# Recognising a Bacillus phage portal protein with a nanobody

This site on a Bacillus phage portal protein poses a mixed chemical problem. Its strands expose backbone groups and hydrophobic side chains beside acidic residues, so a binder must cover greasy surface without stranding polar groups away from water. All structures and outcomes here are computed, and remain plausible predictions untested by measurement.

Target sequence: MIYIINNHSIVYDKNYLTEDELENAWVIESIPKPENKVGFIPILCIDKDDKKIWYEYEEKPLTVEEKMKHLESENVQLGQQVSGLEIQLLQRDKDVELLGKTVTDLEIEVLKFQTGGTK

Starting nanobody: QVQLVESGGGLVQPGGSLRLSCAASGFTVSTYDMAWFRQAPGKEREGVSWLYADGGRTTYVDSVKDRFTISRHNANNTVYLQMNMLKPEDTAIYYCAAINYEYYGNYWRIYIYWGQGTQVTVSS

Structure prediction before any mutation:
Amino acid sequence: MIYIINNHSIVYDKNYLTEDELENAWVIESIPKPENKVGFIPILCIDKDDKKIWYEYEEKPLTVEEKMKHLESENVQLGQQVSGLEIQLLQRDKDVELLGKTVTDLEIEVLKFQTGGTK
Amino acid sequence: QVQLVESGGGLVQPGGSLRLSCAASGFTVSTYDMAWFRQAPGKEREGVSWLYADGGRTTYVDSVKDRFTISRHNANNTVYLQMNMLKPEDTAIYYCAAINYEYYGNYWRIYIYWGQGTQVTVSS
Repeated sequence: MIYIINNHSIVYDKNYLTEDELENAWVIESIPKPENKVGFIPILCIDKDDKKIWYEYEEKPLTVEEKMKHLESENVQLGQQVSGLEIQLLQRDKDVELLGKTVTDLEIEVLKFQTGGTK
Repeated sequence: QVQLVESGGGLVQPGGSLRLSCAASGFTVSTYDMAWFRQAPGKEREGVSWLYADGGRTTYVDSVKDRFTISRHNANNTVYLQMNMLKPEDTAIYYCAAINYEYYGNYWRIYIYWGQGTQVTVSS
């Protein structure tokens, strides 16, 4: 038998409980087994009032080595993104320059048409 | 980050003794409930001994009472399981566990951190 006291503490031997603890204990036969979820830590959850026992899952904390490897990979990806954006900016600069030349050429043609037509 | 590293397992003859160690880091062993569990081949993992942070109470399953003693040494942040009068049925992988509690508004979350385990084999 398993004794749950103070709404969270699990005690397996009633001889270690005070009379008050034993009287107020939630007595159960077993604790359910968690799912085997790779990369996750099962967290046992107890709600004595609703008589519910279940698991919630949290991702395992990364080691320092794992954090470093992840940051290195992210840095490489960001470097590639920055390089790609730089190329796009250069192309946009070229496009803007060409458009500027085109507008200037069109302005000259419009001036020619306006002055030639008024004369 | 909470880490537990067990050591001290091995092969021993019936009637022999072993002392398992659980070196803890990332927390102070006196502030968590500490426990030893074991898992024999083909069986479910079962609790063996508990050392509670509140008052330092210890408990044991009937099958190991008077043979096993759980203790802690705060100076080196280590929990021990002294196993005496070992029997073949004590053969198992022994796991150290650290237990912490968090109130979550209307229910409790119980965090259990496990070591990787140490093999104890009791055989002639």

Numbering runs sequentially along each chain, not by an antibody scheme. Every swap is in the binder, and each round is compared with the reference, the best design so far.

## The CDR2 and CDR3 contact surfaces

In round 1, the model suggests that T59S+Y101M+Y111M lowers affinity. S59 in CDR2 still meets target Y16, and M101 in CDR3 still meets target H8. M111 keeps contact with target I43 but loses tyrosine's hydrogen bond to target E58, while binder R109 stops resting against target E56. These losses may matter, though no swap is isolated. The reference stands.

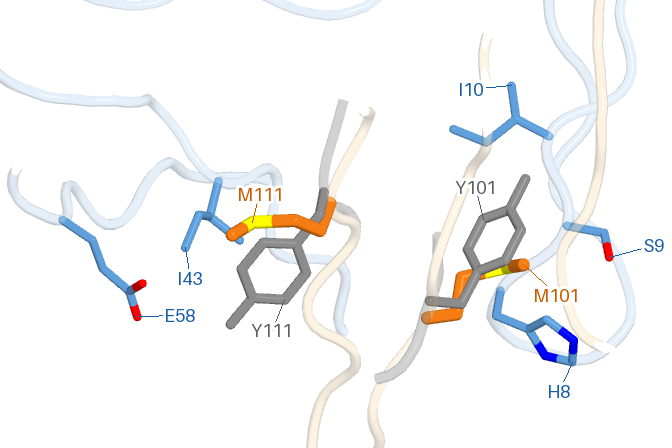
Y111M and Y101M near target H8, I43 and E58, with old side chains gray, new ones orange and target residues blue. Dashes in these pictures mark polar contacts in a single prediction; the text goes by what most predictions agree on, which may be fewer bonds.

Round 2, Y52K+R57F+Y107N, is worth a look because it is predicted to impair binding severely. In the reference, Y52 hydrogen-bonds to the backbone of target I10, R57 engages target Y16 and E21, and Y107 lies across target C45, D47, W54 and E56. The variant has no reliable pose and is dropped. Disturbing both loops at once probably removes too much support.

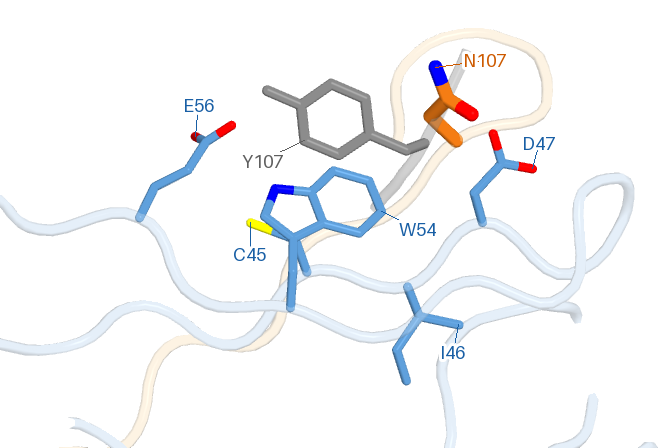
Y107N laid onto the earlier design's pose, beside target C45, D47, W54 and E56.

## CDR1 and the length of CDR3

If T31N is introduced, as in round 3, the predicted verdict is essentially no change. Neither side chain at this CDR1 position makes lasting contact with the target. A salt bridge between binder K65 and target D13 disappears, which suggests it contributes little. The swap is not kept.

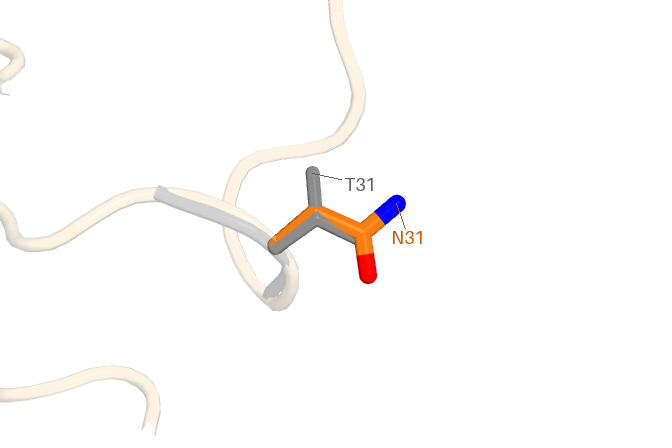
T31N, with the old binder laid onto the new pose and no target residue near enough to draw.

Should the binder carry Y107G+R109K+Y111L, in round 4, its computed affinity falls steeply. Glycine removes the broad ring at 107, and leucine cannot hydrogen-bond to target E58. Lysine keeps the charge of R109 but lacks the guanidinium group that bridges target E56 and E58. Without a dependable pose the blame cannot be divided, and the reference stays.

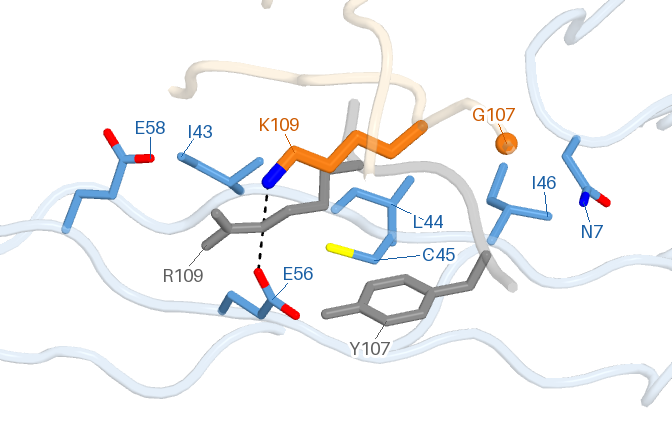
R109K and Y107G near target I43, C45, E56 and E58.

Introducing N100I in round 5 raises predicted affinity. Neither residue holds a contact with the target, so the effect appears indirect. Binder D54 gains a hydrogen bond to target N6 and binder I110 reaches target H8, while binder R109 loses its packing against target E56. Isoleucine may favor a better-fitting shape of CDR3. This variant becomes the reference.

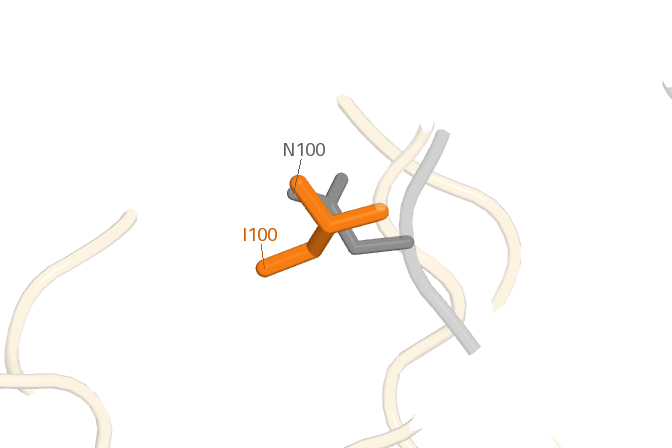
N100I, with no target residue near enough to draw.

Following R109M in round 6, the target is expected to be bound far more weakly. Arginine lies against target I43 and forms salt bridges with target E56 and E58. Methionine offers a long side chain without charge, and the model finds no convincing placement for the binder. This lone swap, which is discarded, suggests that pairing with those acids is central to recognition.

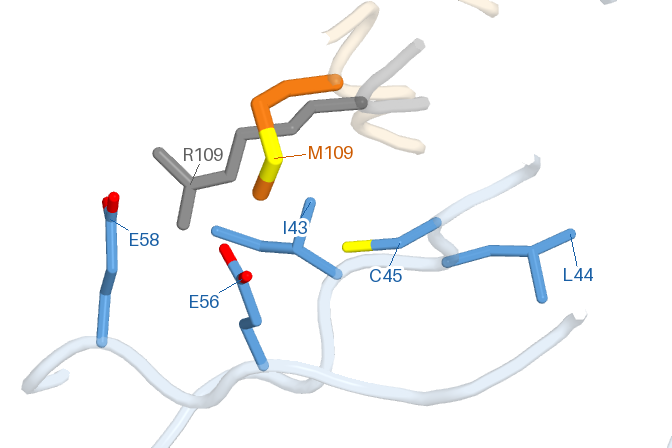
R109M laid onto the earlier design's pose, near target I43, E56 and E58.

## The CDR2 turn and the flanks of CDR3

In round 7, the model suggests that G55I leaves affinity higher than before. Glycine makes no lasting contact, whereas isoleucine grazes target I5, N6, V11, L17 and E21. Binder D54 gains a hydrogen bond to target H8, and binder E44 loses its salt bridge to target K33. Covering a partly hydrophobic patch plausibly explains the gain, and G55I joins the reference.

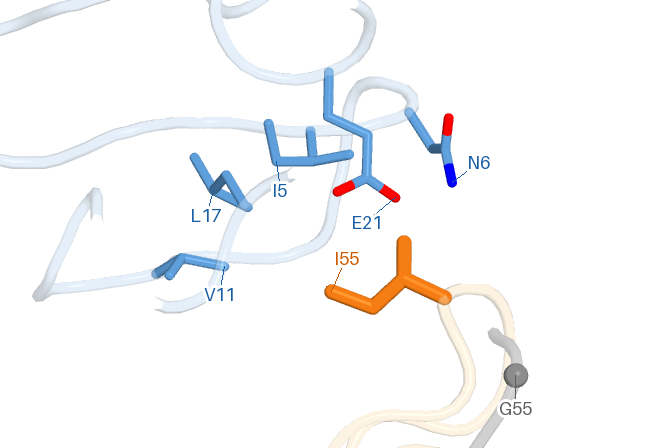
G55I, with the old binder laid onto the new pose, among target I5, N6, V11, L17 and E21.

R57I, in round 8, deserves a look because it hardly moves predicted binding. Arginine's salt bridge to target E21 and hydrogen bond to the backbone of target Y16 give way to nonpolar contact with Y16. Exposed polar interactions compete with water, which may make this an even trade. The reference keeps arginine.

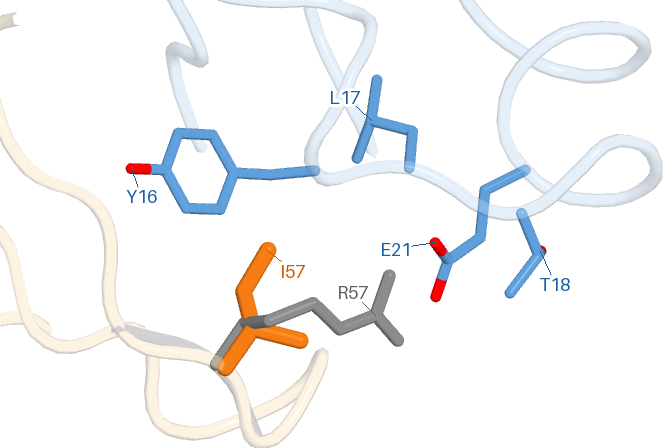
R57I beside target Y16, L17 and E21.

If I99F+Y101P+Y111K is introduced, in round 9, the computed verdict is little change. Position 99 stays off the target, proline retains contact with target H8, and K111 still lies against target I43 while replacing a hydrogen bond to target E58 with a salt bridge. Binder E44 regains target K33, and binder Y52 loses touch with target S9. The changes may be small or may cancel, and the variant is set aside.

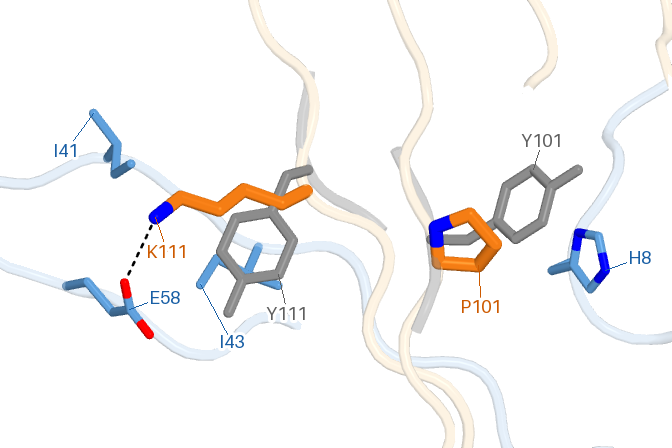
Y111K and Y101P near target H8, I41, I43 and E58.

Should the binder carry R57I+I99F+N106K, in round 10, its predicted affinity rises. I57 rests against target Y16, and F99 again makes no steady contact. Where N106 only brushes target D47, lysine forms salt bridges with target D47 and D50. Binder Y111 also settles against target E58. The new charge pairing is the likeliest explanation, but N106K is not tested alone. All three swaps enter the reference.

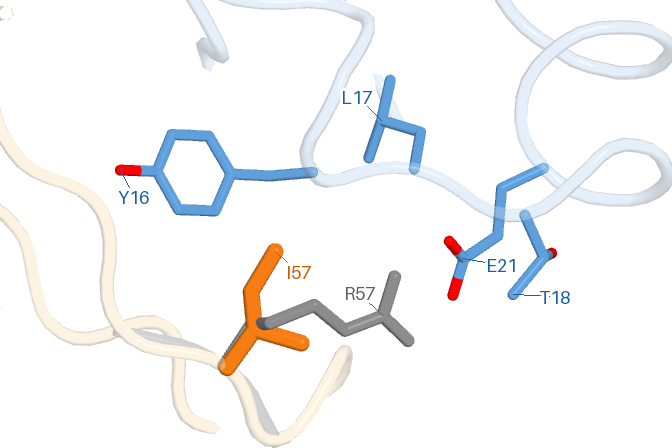
R57I with target Y16, L17, T18 and E21.

## Around target Y16 and H8

Introducing I57L in round 11 keeps modelled affinity about level. Leucine meets target Y16 as isoleucine does, so this contact seems indifferent to where the side chain branches. Isoleucine stays.

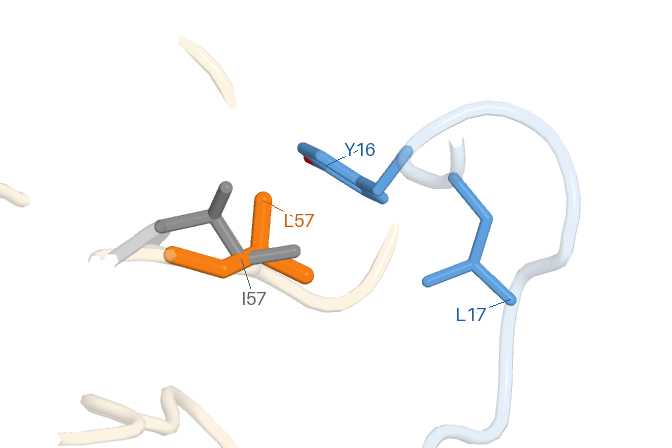
I57L beside target Y16 and L17.

Following I57G in round 12, the target is predicted to be bound less well than by the reference. Contact with target Y16 vanishes, and the swap is rejected. Arginine, isoleucine and leucine all reach that residue, so the position seems to need a substantial side chain, although glycine may also loosen the loop.

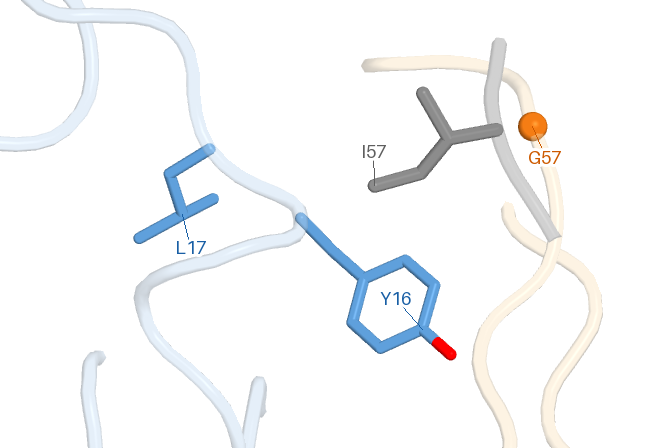
I57G beside target Y16 and L17.

In round 13, the model suggests that I55G+W108Q+Y111E leaves affinity much lower. The swaps remove the side chain touching target I5, replace the indole lying against target N7 and H8, and put an acid where tyrosine hydrogen-bonds to target E58. Lost packing and charge repulsion are both reasonable suspects, but no trustworthy pose emerges. The reference is unchanged.

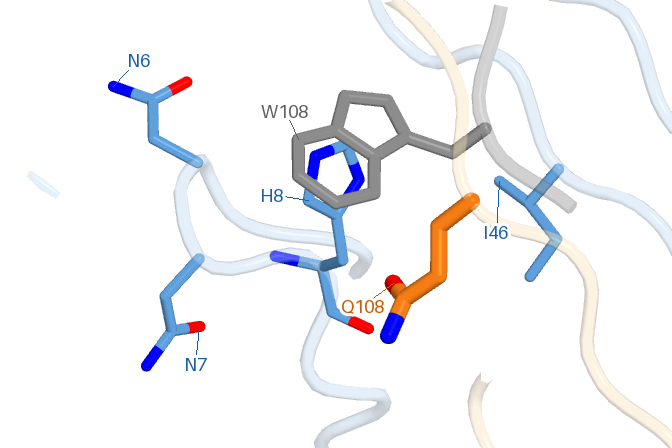
W108Q near target N6, N7, H8 and I46.

Round 14, T31N+I57G+Y101P, merits a look because it impairs predicted binding. N31 stays off the target, P101 keeps target H8, and G57 loses target Y16. Binder I55 gains contact with target E21, but binder Y52 and D54 let go of target S9 and H8, respectively. I57G is unfavorable alone and could account for the result. None of these swaps is kept.

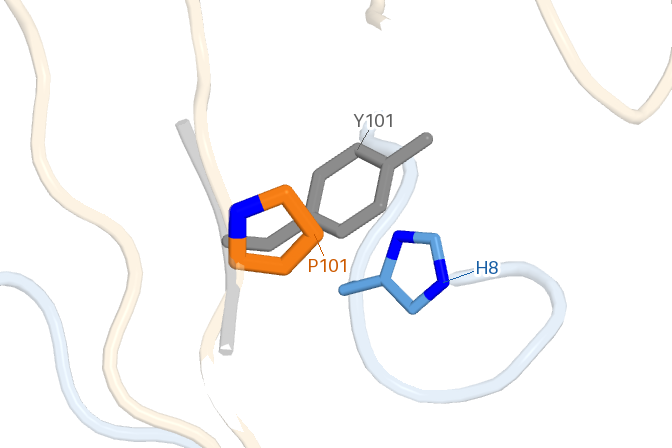
Y101P beside target H8.

## Side chains over the target strands

If Y111Q is introduced, in round 15, the expected verdict is no appreciable change. Glutamine gives up the hydrogen bond and packing with target E58 but touches target I41 as well as I43. Neither the ring nor that bond appears essential here. The reference retains tyrosine.

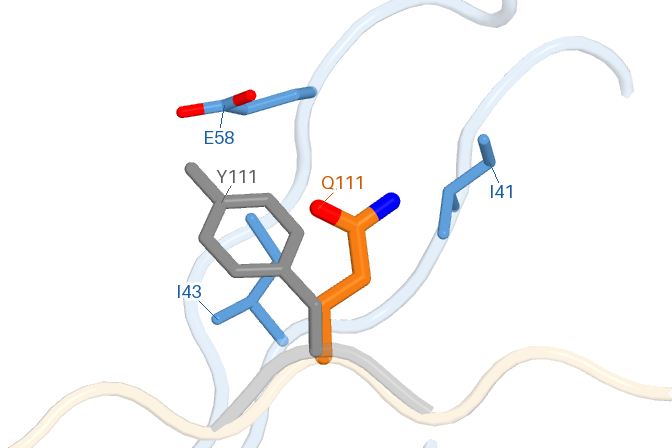
Y111Q near target I41, I43 and E58.

Should the binder carry D54E, in round 16, its computed affinity holds steady. The longer acid preserves the interactions with target H8 and adds a hydrogen bond to target N6. Ordering a more flexible side chain may offset the extra bond, and the swap is not adopted.

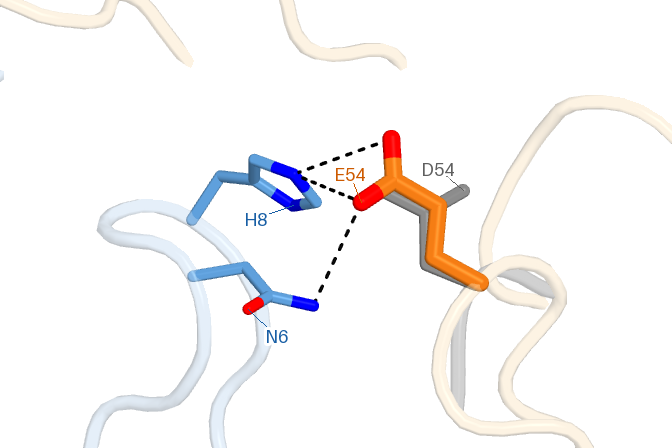
D54E beside target N6 and H8.

Introducing Y101F in round 17 leaves predicted affinity about where it is. Either ring rests against target H8, so the hydroxyl seems dispensable. The reference stays.

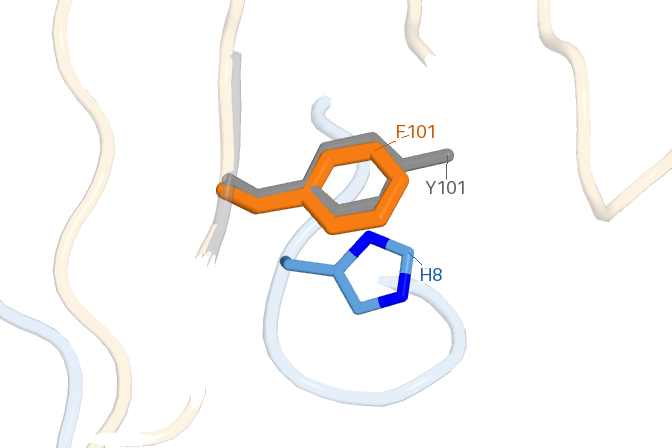
Y101F beside target H8.

## The whole interface

The best design is that of round 10, carrying G55I+R57I+I99F+N100I+N106K. It is predicted to bind far better than the starting nanobody, with a confidently modelled interface.

Final sequence: QVQLVESGGGLVQPGGSLRLSCAASGFTVSTYDMAWFRQAPGKEREGVSWLYADIGITTYVDSVKDRFTISRHNANNTVYLQMNMLKPEDTAIYYCAAFIYEYYGKYWRIYIYWGQGTQVTVSS

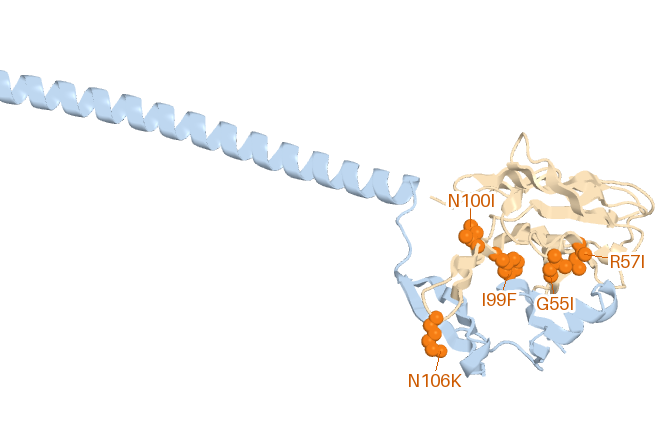
The final complex, with the target pale blue, the binder pale orange and side chains that differ from the start as orange spheres.

The predictions favor a CDR3 that pairs with a target strand, through backbone hydrogen bonds from binder W108 and I110 to target I46 and L44. Around it they favor positive charge facing the target's acids: arginine at binder position 109 for E56 and E58, and probably lysine at 106 for D47 and D50. The broad rings of binder Y52, Y107 and W108 seem worth keeping, although each is replaced only alongside other swaps.

The model also prefers isoleucine at binder position 55, near target I5, and at 100, where it seems to act indirectly. Position 57 needs enough side chain to reach target Y16, while 31, 54, 101 and 111 tolerate some variation. The changes to avoid, on these predictions, are removing the charge at 109, placing glycine at 57 and stripping several aromatic contacts at once.